The target is 3-dehydroquinate dehydratase.

Target sequence: MYVLNGPNIGRLGTREPEIYGSDSYADLVRLCETTGKELGVDVEVRQTDAEHEMLGWLHRAADERAPVVLNPGAWTHYNIAVRDACAMLTAPLIEVHITNVHKREQFRHTSVISAVATGAIIGLGLNGYALALRHLATS

Starting minibinder sequence: HYNFSSVLDATDADAIEMAREALGITDDELAAFDSIRIMRLPPEWSPAGEPFVVVALPKAPNPDPDADPEKWENMGYSIHVLFDRDGEFIGVIR

Backbone model:
């Protein structure tokens, strides 16, 4: 399984802690890996600020028929290239957001990813990643 | 300040300058970003009042950890500046 994270997710714990909390990207990685071990599945956790790296990872997941947990970060709201790569996936895709984006600025309310995702988990903090992994492992 | 009927008519240089002004940063601070991507969305993705042009300012992952953290954290590491179809500033995603 792949857990893929878009822009600025690597800076968790230092960016806007009043909104995202104090948990770090290392805590996110540890949670995903621990959850994967508990479920008996291999989990790769990756993050990038570069669109071409994300596209390459999504293409690889499609080729491997691997499930994906995706937090697209800012790309959620506008990035058609990431959406089209998600549409190429051959296994389930769960979109994850740490915050409830619907309680934030109006431009965050629309996701170009959700229409091509299997489902979404929104506003449940880092635990949203664990919930997504459990769903993918048991379905 | 810009003399075009649609933000789609803005040149890349104009869009970059619009983003710099909206962020309130200097040319030197803008040059710190690794690359600049300008994405012009199709109208079907951008109803009125929604993002239509996005100036994406990705940054090198892992800048000097001894740099001023207050300045660095306030800018974020990747910045996405959003304009509507009329060229009006909508907001910034970090």
């Amino acid at each position: 399984m792949y857990v893929l994270n878009g822009p600025n997710i690597g800076r968790l714990g230092t960016r806007e802690p009043e909104i995202y909390g104090s948990d770090s990207y290392a805590d996110l990685v540890r949670l995903c890996e621990t959850t994967g071990k508990e479920l008996g599945v291999d989990v790769e956790v990756r993050q990038t600020d570069a669109e071409h790296e994300m596209l390459g990872w999504l293409h690889r997941a499609a080729d491997e028929r691997a499930p994906v947990v995706l937090n697209p970060g800012a790309w959620t709201h506008y990035n058609i290239a990431v959406r089209d790569a998600c549409a190429m996936l051959t296994a389930p895709l769960i979109e994850v957001h740490i915050t409830n984006v619907h309680k934030r600025e109006q431009f965050r309310h629309t996701s170009v990813i959700s229409a091509v995702a299997t489902g979404a988990i929104i506003g449940l903090g880092l635990n949203g990643y664990a919930l997504a992994l459990r769903h993918l492992a048991t379905s | 300040h810009y003399n075009f009927s649609s933000v789609l008519d803005a040149t890349d240089a104009d869009a970059i300058e619009m983003a710099r002004e909206a962020l309130g940063i200097t040319d030197d601070e803008l040059a710190a970003f690794d690359s600049i991507r300008i994405m012009r969305l199709p109208p079907e993705w951008s109803p009125a009042g929604e993002p239509f042009v996005v100036v994406a300012l990705p940054k090198a992952p892992n800048p000097d950890p001894d740099a001023d953290p207050e300045k660095w954290e306030n800018m974020g590491y990747s910045i996405h500046v959003l304009f509507d179809r009329d060229g009006e500033f909508i907001g910034v995603i970090r």

All structures and binding effects described here, however plausible, are computed rather than measured.

## Candidate 1

Problem: The starting design has no reliable pose on the target, so its loop residues Glu73 and Arg94 have no assignable contacts. What does p.Glu73Tyr + p.Arg94Trp do?

Solution: The pair is predicted to be neutral. The pose remains uncertain, leaving no contacts to interpret, and the starting design stays the incumbent.

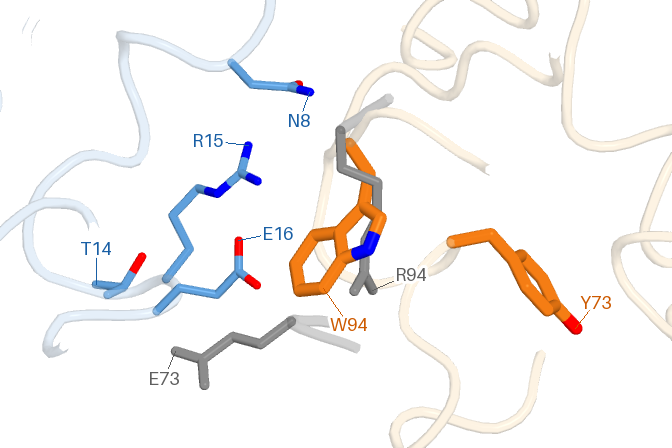
Binder edits p.Glu73Tyr + p.Arg94Trp are shown with old side chains in gray, new ones in orange, and target Asn8, Thr14, Arg15 and Glu16 in blue. Throughout, dashed lines are the polar contacts of just the one model drawn; the description keeps to bonds found in a majority of the models.

## Candidate 2

Problem: Binder Trp72, in a loop, likewise has no dependable partner. How does p.Trp72Glu fare?

Solution: Predicted affinity rises sharply, and this candidate becomes the incumbent. A well-defined pose appears, with Glu72 lying against target Arg11 and forming a salt bridge to it. Pairing opposite charges probably helps fix the binder's position.

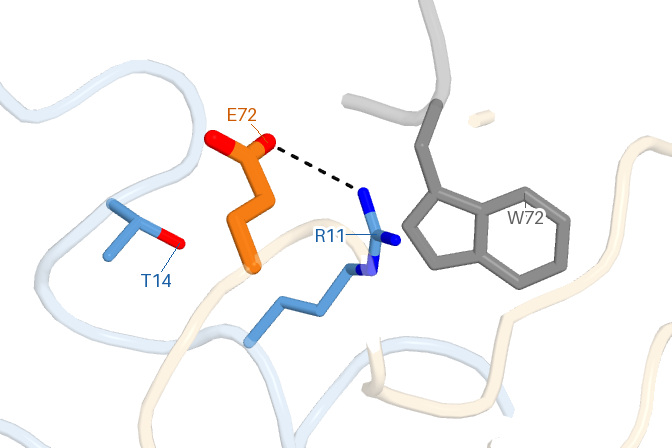
Binder edit p.Trp72Glu appears with target Arg11 and Thr14, the old binder overlaid on the new pose.

## Candidate 3

Problem: Binder loop residue Gly76 only grazes target Arg11 and Asp49. What follows from p.Gly76Pro?

Solution: The edit is predicted to destabilize the complex and is dropped. Proline makes the same faint contacts. Binder Arg94 gains a backbone hydrogen bond to target Asn8, but binder Tyr77 loses one to target Asp49, and binder Trp45 leaves target Val112. Proline's rigid ring may distort the neighbouring backbone.

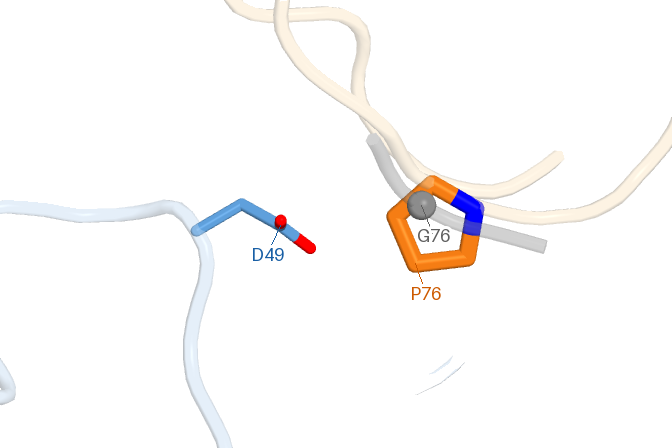
Binder edit p.Gly76Pro is shown with target Asp49.

## Candidate 4

Problem: Binder loop residue Trp45 rests on target Ile80, Arg83 and Val112. Binder His80, in strand 3, contacts target Pro7, Ala74 and Tyr78, hydrogen bonding to the tyrosine. What is the effect of p.Trp45Leu + p.His80Asp?

Solution: Predicted affinity falls steeply, so the incumbent stands. Leu45 reaches only target Ile80, Asp80 keeps only target Tyr78 and its hydrogen bond, and binder Met39 loses target Asn79. A charge in largely nonpolar surroundings may be costly, though neither edit is tested alone.

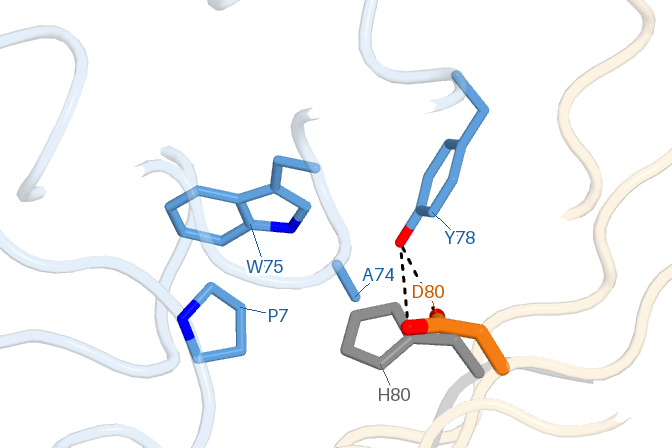
Binder edit p.His80Asp is shown with target Pro7, Ala74, Trp75 and Tyr78.

## Candidate 5

Problem: Binder Glu72 pairs with target Arg11, while binder His80 sits among target Pro7, Ala74 and Tyr78. What happens with p.Glu72Phe + p.His80Met?

Solution: The pair is predicted to be strongly deleterious and is discarded. The binder can no longer be placed reliably. Removing the salt bridge is a plausible cause, but losing the histidine may contribute.

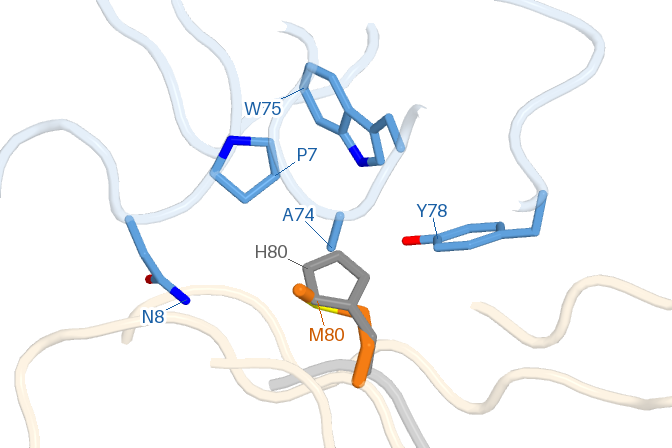
Binder edit p.His80Met appears with target Pro7, Asn8, Ala74, Trp75 and Tyr78.

## Candidate 6

Problem: Binder Met39, in strand 1, lies against target Tyr78 and Asn79, and binder Pro58, in strand 2, brushes target Asp49. How does p.Met39His + p.Pro58Arg compare?

Solution: These edits are expected to enhance affinity, and both join the incumbent. His39 retains only target Tyr78, Arg58 settles against target Asp49 and Ala50, and binder Ile93 gains target Arg108. A long, positive side chain plausibly suits the acidic Asp49, although the credit cannot be divided between the edits.

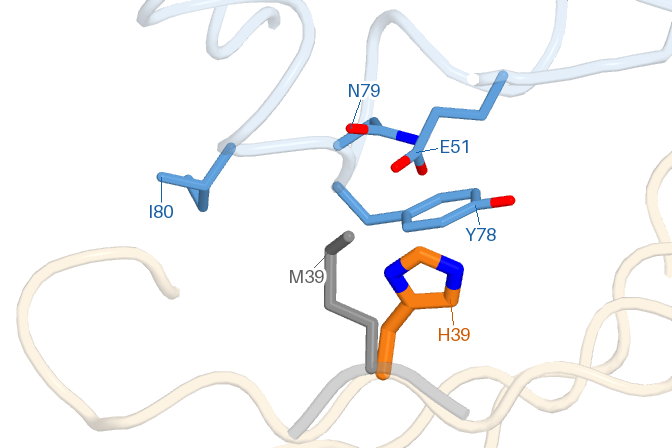
Binder edit p.Met39His is shown with target Glu51, Tyr78, Asn79 and Ile80.

## Candidate 7

Problem: Binder His80 touches target Pro7 and Ala74 and hydrogen bonds to target Tyr78. What does p.His80Ser do?

Solution: Predicted affinity is essentially unchanged, and histidine stays. Serine keeps the contact and hydrogen bond with target Tyr78 but gives up the other partners. Binder Ser78 now meets target Pro7, and binder Met75 and Gly76 form backbone hydrogen bonds to target Arg11, which loses its packing with binder Glu72. The retained bond and these adjustments may offset the smaller side chain.

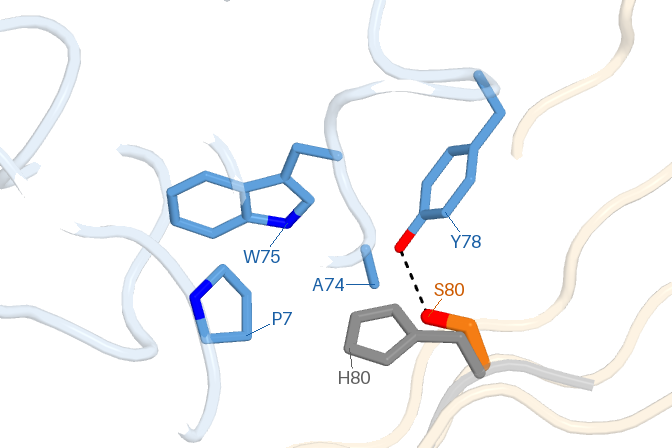
Binder edit p.His80Ser appears with target Pro7, Ala74, Trp75 and Tyr78.

## Candidate 8

Problem: Binder Leu41, in strand 1, contacts target Tyr78 and Ile80, and binder Ile90, in strand 4, leans on target Phe107. What comes of p.Leu41Ile + p.Ile90Ser?

Solution: The pair is expected to reduce affinity and is not kept. Ile41 holds target Tyr78 but misses Ile80, while Ser90 scarcely reaches target Phe107. Both edits thin the hydrophobic contact, so either could be responsible.

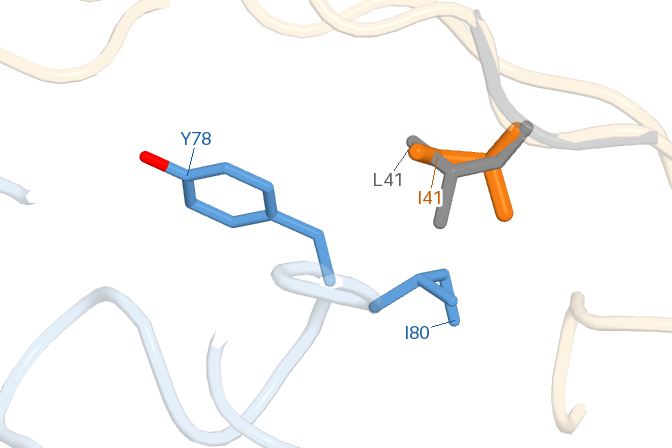
Binder edit p.Leu41Ile is shown with target Tyr78 and Ile80.

## Candidate 9

Problem: In the binder's loops, Pro47 rests on target Thr110 and Gly76 skims target Arg11 and Asp49. How does p.Pro47Val + p.Gly76Trp fare?

Solution: Predicted affinity falls, leaving the incumbent in place. Trp76 covers target Asp49 and Ala50 and makes a backbone hydrogen bond to target Arg11, while binder Ser78 gains a hydrogen bond to Asp49. However, Val47 has no lasting partner, and binder Phe52 leaves target Tyr78. Those losses, or the cost of replacing a flexible glycine, may outweigh the gains.

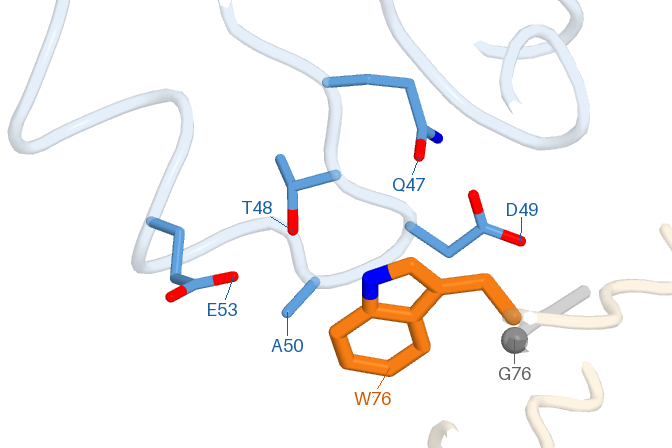
Binder edit p.Gly76Trp appears with target Gln47, Thr48, Asp49, Ala50 and Glu53.

## Candidate 10

Problem: Binder Leu82, in strand 3, sits against target Phe107. What is the effect of p.Leu82Thr?

Solution: The edit is predicted to be deleterious and is set aside. Threonine makes no persistent target contact, binder Phe52 loses target Tyr78, and binder Ile93 loses target Arg108. The shorter, more polar side chain probably cannot fill the space beside the target's aromatic ring.

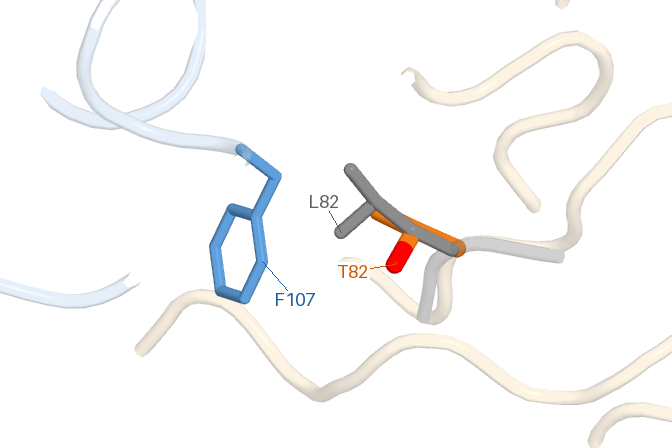
Binder edit p.Leu82Thr is shown with target Phe107.

## Candidate 11

Problem: Binder His80 spans target Pro7, Ala74 and Tyr78, with a hydrogen bond to the last. What follows from p.His80Val?

Solution: Valine is predicted to destabilize the complex greatly, so histidine remains. It touches only target Tyr78, without a hydrogen bond, and binder Phe52 slips off that tyrosine. Since the smaller serine is tolerated, lost polarity or awkward branching is a likelier cause than lost bulk.

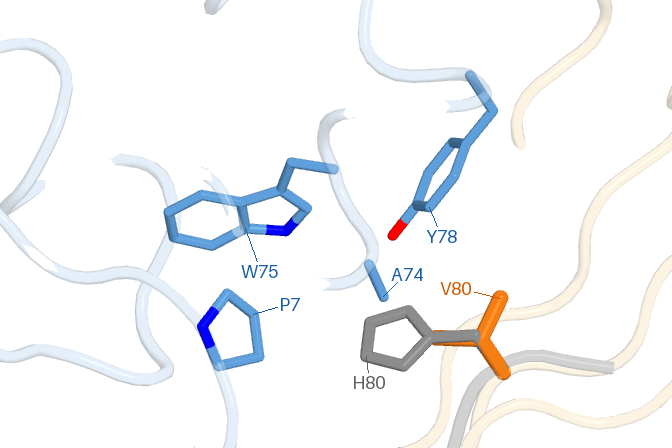
Binder edit p.His80Val appears with target Pro7, Ala74, Trp75 and Tyr78.

## Candidate 12

Problem: Binder His80 has the same partners, and the binder's terminal Arg94 lightly touches target Asn8 and Arg15. What does p.His80Ile + p.Arg94Glu do?

Solution: Predicted affinity falls, and neither edit is retained. The isoleucine contacts target Ala74 and Tyr78, but its side chain cannot hydrogen bond. Glu94 grazes target Asn8 and Glu16. The missing bond may matter, as may repulsion between the glutamates.

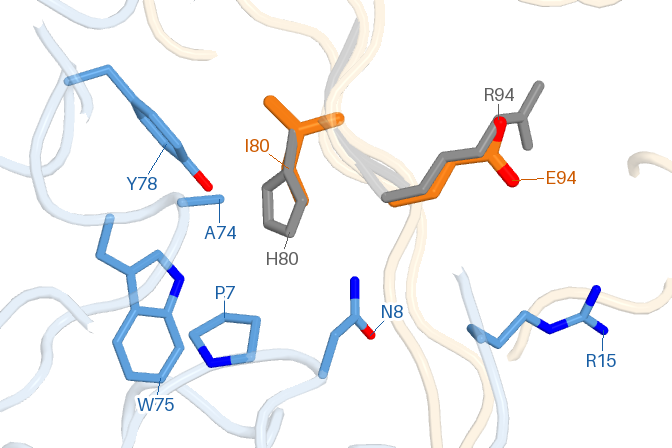
Binder edits p.His80Ile + p.Arg94Glu are shown with target Pro7, Asn8, Arg15, Ala74, Trp75 and Tyr78.

## Candidate 13

Problem: Binder His39 and His80 both meet target Tyr78, and His80 also reaches target Pro7 and Ala74. How does p.His39Asp + p.His80Trp compare?

Solution: The pair is expected to reduce affinity severely and is rejected. Asp39 still meets Tyr78, and Trp80 keeps the histidine's contacts and hydrogen bond while adding target Asn8. Elsewhere, binder Arg58 leaves target Asp49 and Ala50, and target Arg11 trades packing with binder Glu72 for a backbone hydrogen bond with binder Gly76. The bulky tryptophan may shift the binder, or Asp39 may repel nearby target Glu51.

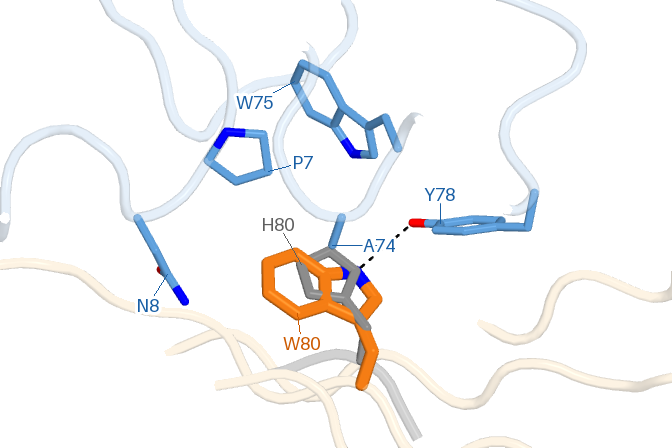
Binder edit p.His80Trp appears with target Pro7, Asn8, Ala74, Trp75 and Tyr78.

## Candidate 14

Problem: In the incumbent, Trp45 lies across target Ile80 and Arg83. What happens with p.Trp45Ser?

Solution: The edit is predicted to be neutral and is not adopted. Serine only brushes target Ile80, while binder Pro47 picks up target Val112. The large ring seems dispensable, perhaps because the loop finds compensating contact.

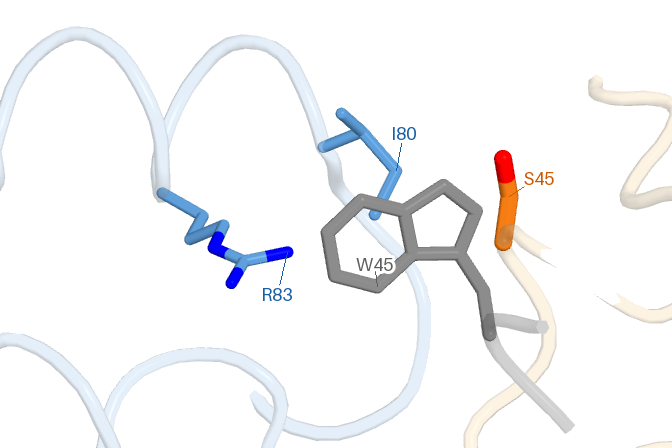
Binder edit p.Trp45Ser is shown with target Ile80 and Arg83.

## Candidate 15

Problem: Binder Phe52, in strand 2, rests against target Tyr78. What comes of p.Phe52Met?

Solution: Predicted affinity holds about level, and the incumbent is unchanged. Methionine makes glancing contact with target His77 and Tyr78. Binder Pro47 gains target Val112 as binder Trp45 loses target Arg83. The phenylalanine's contact appears to be a modest or replaceable contribution.

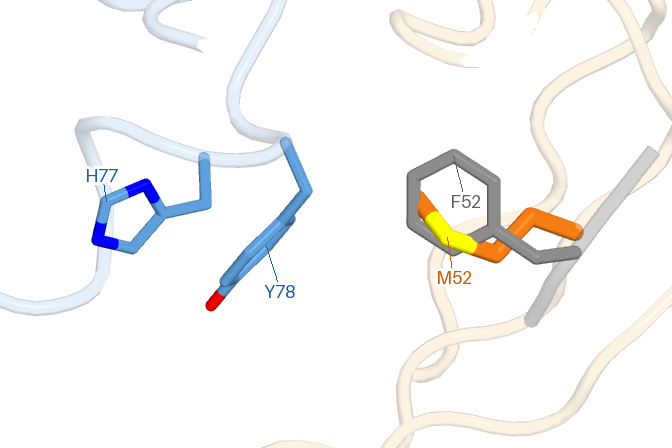
Binder edit p.Phe52Met appears with target His77 and Tyr78.

## Candidate 16

Problem: Binder Pro47 contacts target Thr110, and binder Arg58 lies along target Asp49 and Ala50. What is the effect of p.Pro47Val + p.Arg58Lys?

Solution: Together they are predicted to destabilize the complex, and both are dropped. Val47 again finds no stable partner, and Lys58 keeps only Asp49. Binder Phe52 and Ile93 also lose target Tyr78 and Arg108, respectively. Because the positive charge is preserved, lost packing is the likelier explanation.

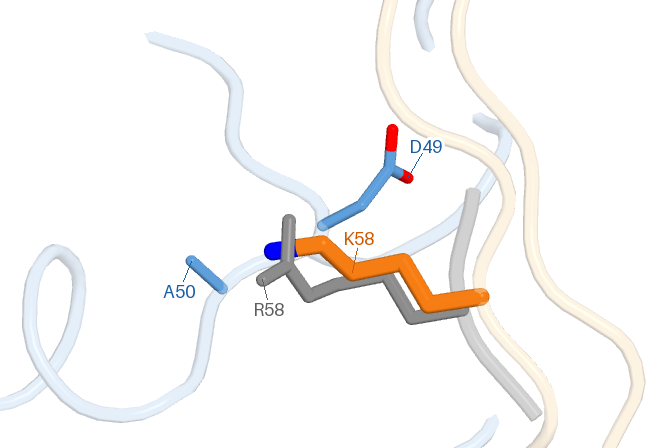
Binder edit p.Arg58Lys is shown with target Asp49 and Ala50.

## Candidate 17

Problem: Binder Val54, in strand 2, touches target Tyr78. How does p.Val54Met fare?

Solution: Predicted affinity falls sharply, so valine stays. Methionine still meets Tyr78, but binder Phe52 loses that residue and binder Ile90 loses target Phe107. The longer side chain probably crowds a snug site and pushes other contacts apart.

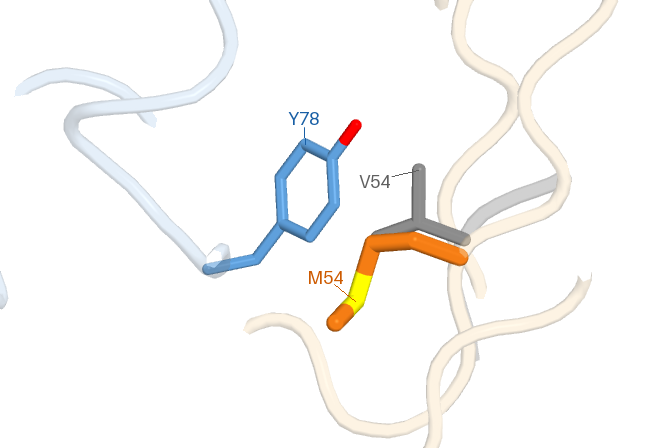
Binder edit p.Val54Met appears with target Tyr78.

## Candidate 18

Problem: Binder Trp45 covers target Ile80 and Arg83, and binder Leu82 contacts target Phe107. What does p.Trp45Leu + p.Leu82Phe do?

Solution: The pair is predicted to stabilize the complex and enters the incumbent. Leu45 keeps target Ile80, while Phe82 reaches target His77, Tyr78 and Phe107. Binder Pro47 gains target Val112, and binder Ile90 loses Phe107. An aromatic ring plausibly fills this aromatic cluster better, in keeping with the predicted loss for threonine, though neither edit is isolated.

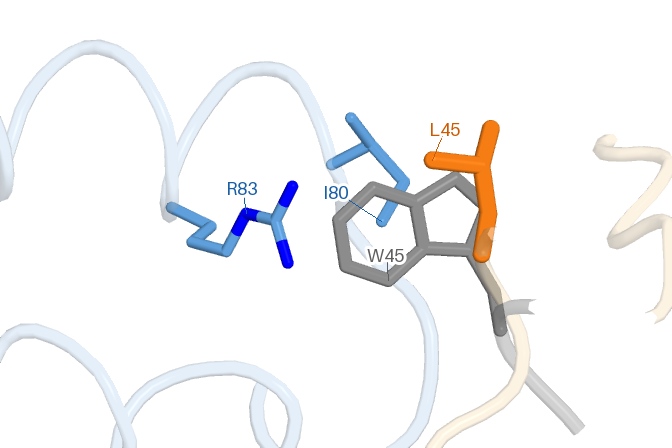
Binder edit p.Trp45Leu is shown with target Ile80 and Arg83.

## Candidate 19

Problem: Binder Pro47 now nestles against target Thr110, Ser111 and Val112, and binder Arg58 against target Asp49 and Ala50. What follows from p.Pro47Asp + p.Arg58Gln?

Solution: The combination is predicted to be highly deleterious and is not kept. Asp47 retains only Thr110 and Gln58 only Asp49, although binder Met75 and Gly76 gain backbone hydrogen bonds to target Arg11. Reduced packing and the loss of a positive charge near Asp49 may both contribute.

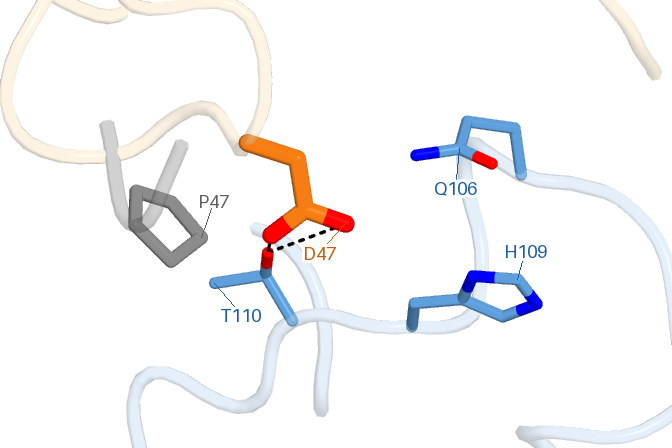
Binder edit p.Pro47Asp appears with target Gln106, His109 and Thr110, the old binder overlaid on the new pose.

## What the predictions favor

The best design is candidate 18, which carries p.Met39His + p.Trp45Leu + p.Pro58Arg + p.Trp72Glu + p.Leu82Phe. It has a well-defined modelled interface and far higher predicted affinity than the start.

Final sequence: HYNFSSVLDATDADAIEMAREALGITDDELAAFDSIRIHRLPPELSPAGEPFVVVALRKAPNPDPDADPEKEENMGYSIHVFFDRDGEFIGVIR

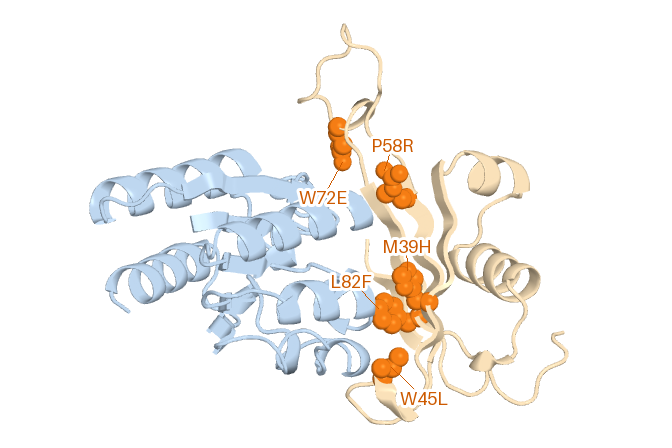
The whole final complex shows the target in pale blue and the binder in pale orange, with side chains that differ from the start as orange spheres.

The predictions favor complementary charges. The clearest case is binder Glu72 against target Arg11, which binder Met75 and Tyr77 also flank. Binder Arg37 forms a salt bridge with target Glu51, and binder Arg58 lies beside target Asp49.

They also favor close packing around target Tyr78, supplied by binder His39, Leu41, Phe52, Val54, His80 and Phe82. Binder position 54 suits a compact valine, and position 82 a large hydrophobic side chain that also reaches target Phe107. Binder position 80 suits histidine or serine, both hydrogen bonding to the tyrosine, although that bond does not rescue the candidates carrying aspartate or tryptophan. Binder Pro47 against target Thr110 to Val112, and binder Ile93 against target Ala74, Phe107 and Arg108, extend the interface. Binder positions 45 and 52 tolerate some change.

The predictions argue against proline at binder position 76, valine at 80, threonine at 82 and methionine at 54. On the less direct evidence of paired edits, they also discourage replacing binder Pro47, Arg58 or Glu72, or thinning the hydrophobic contacts at binder positions 41 and 90.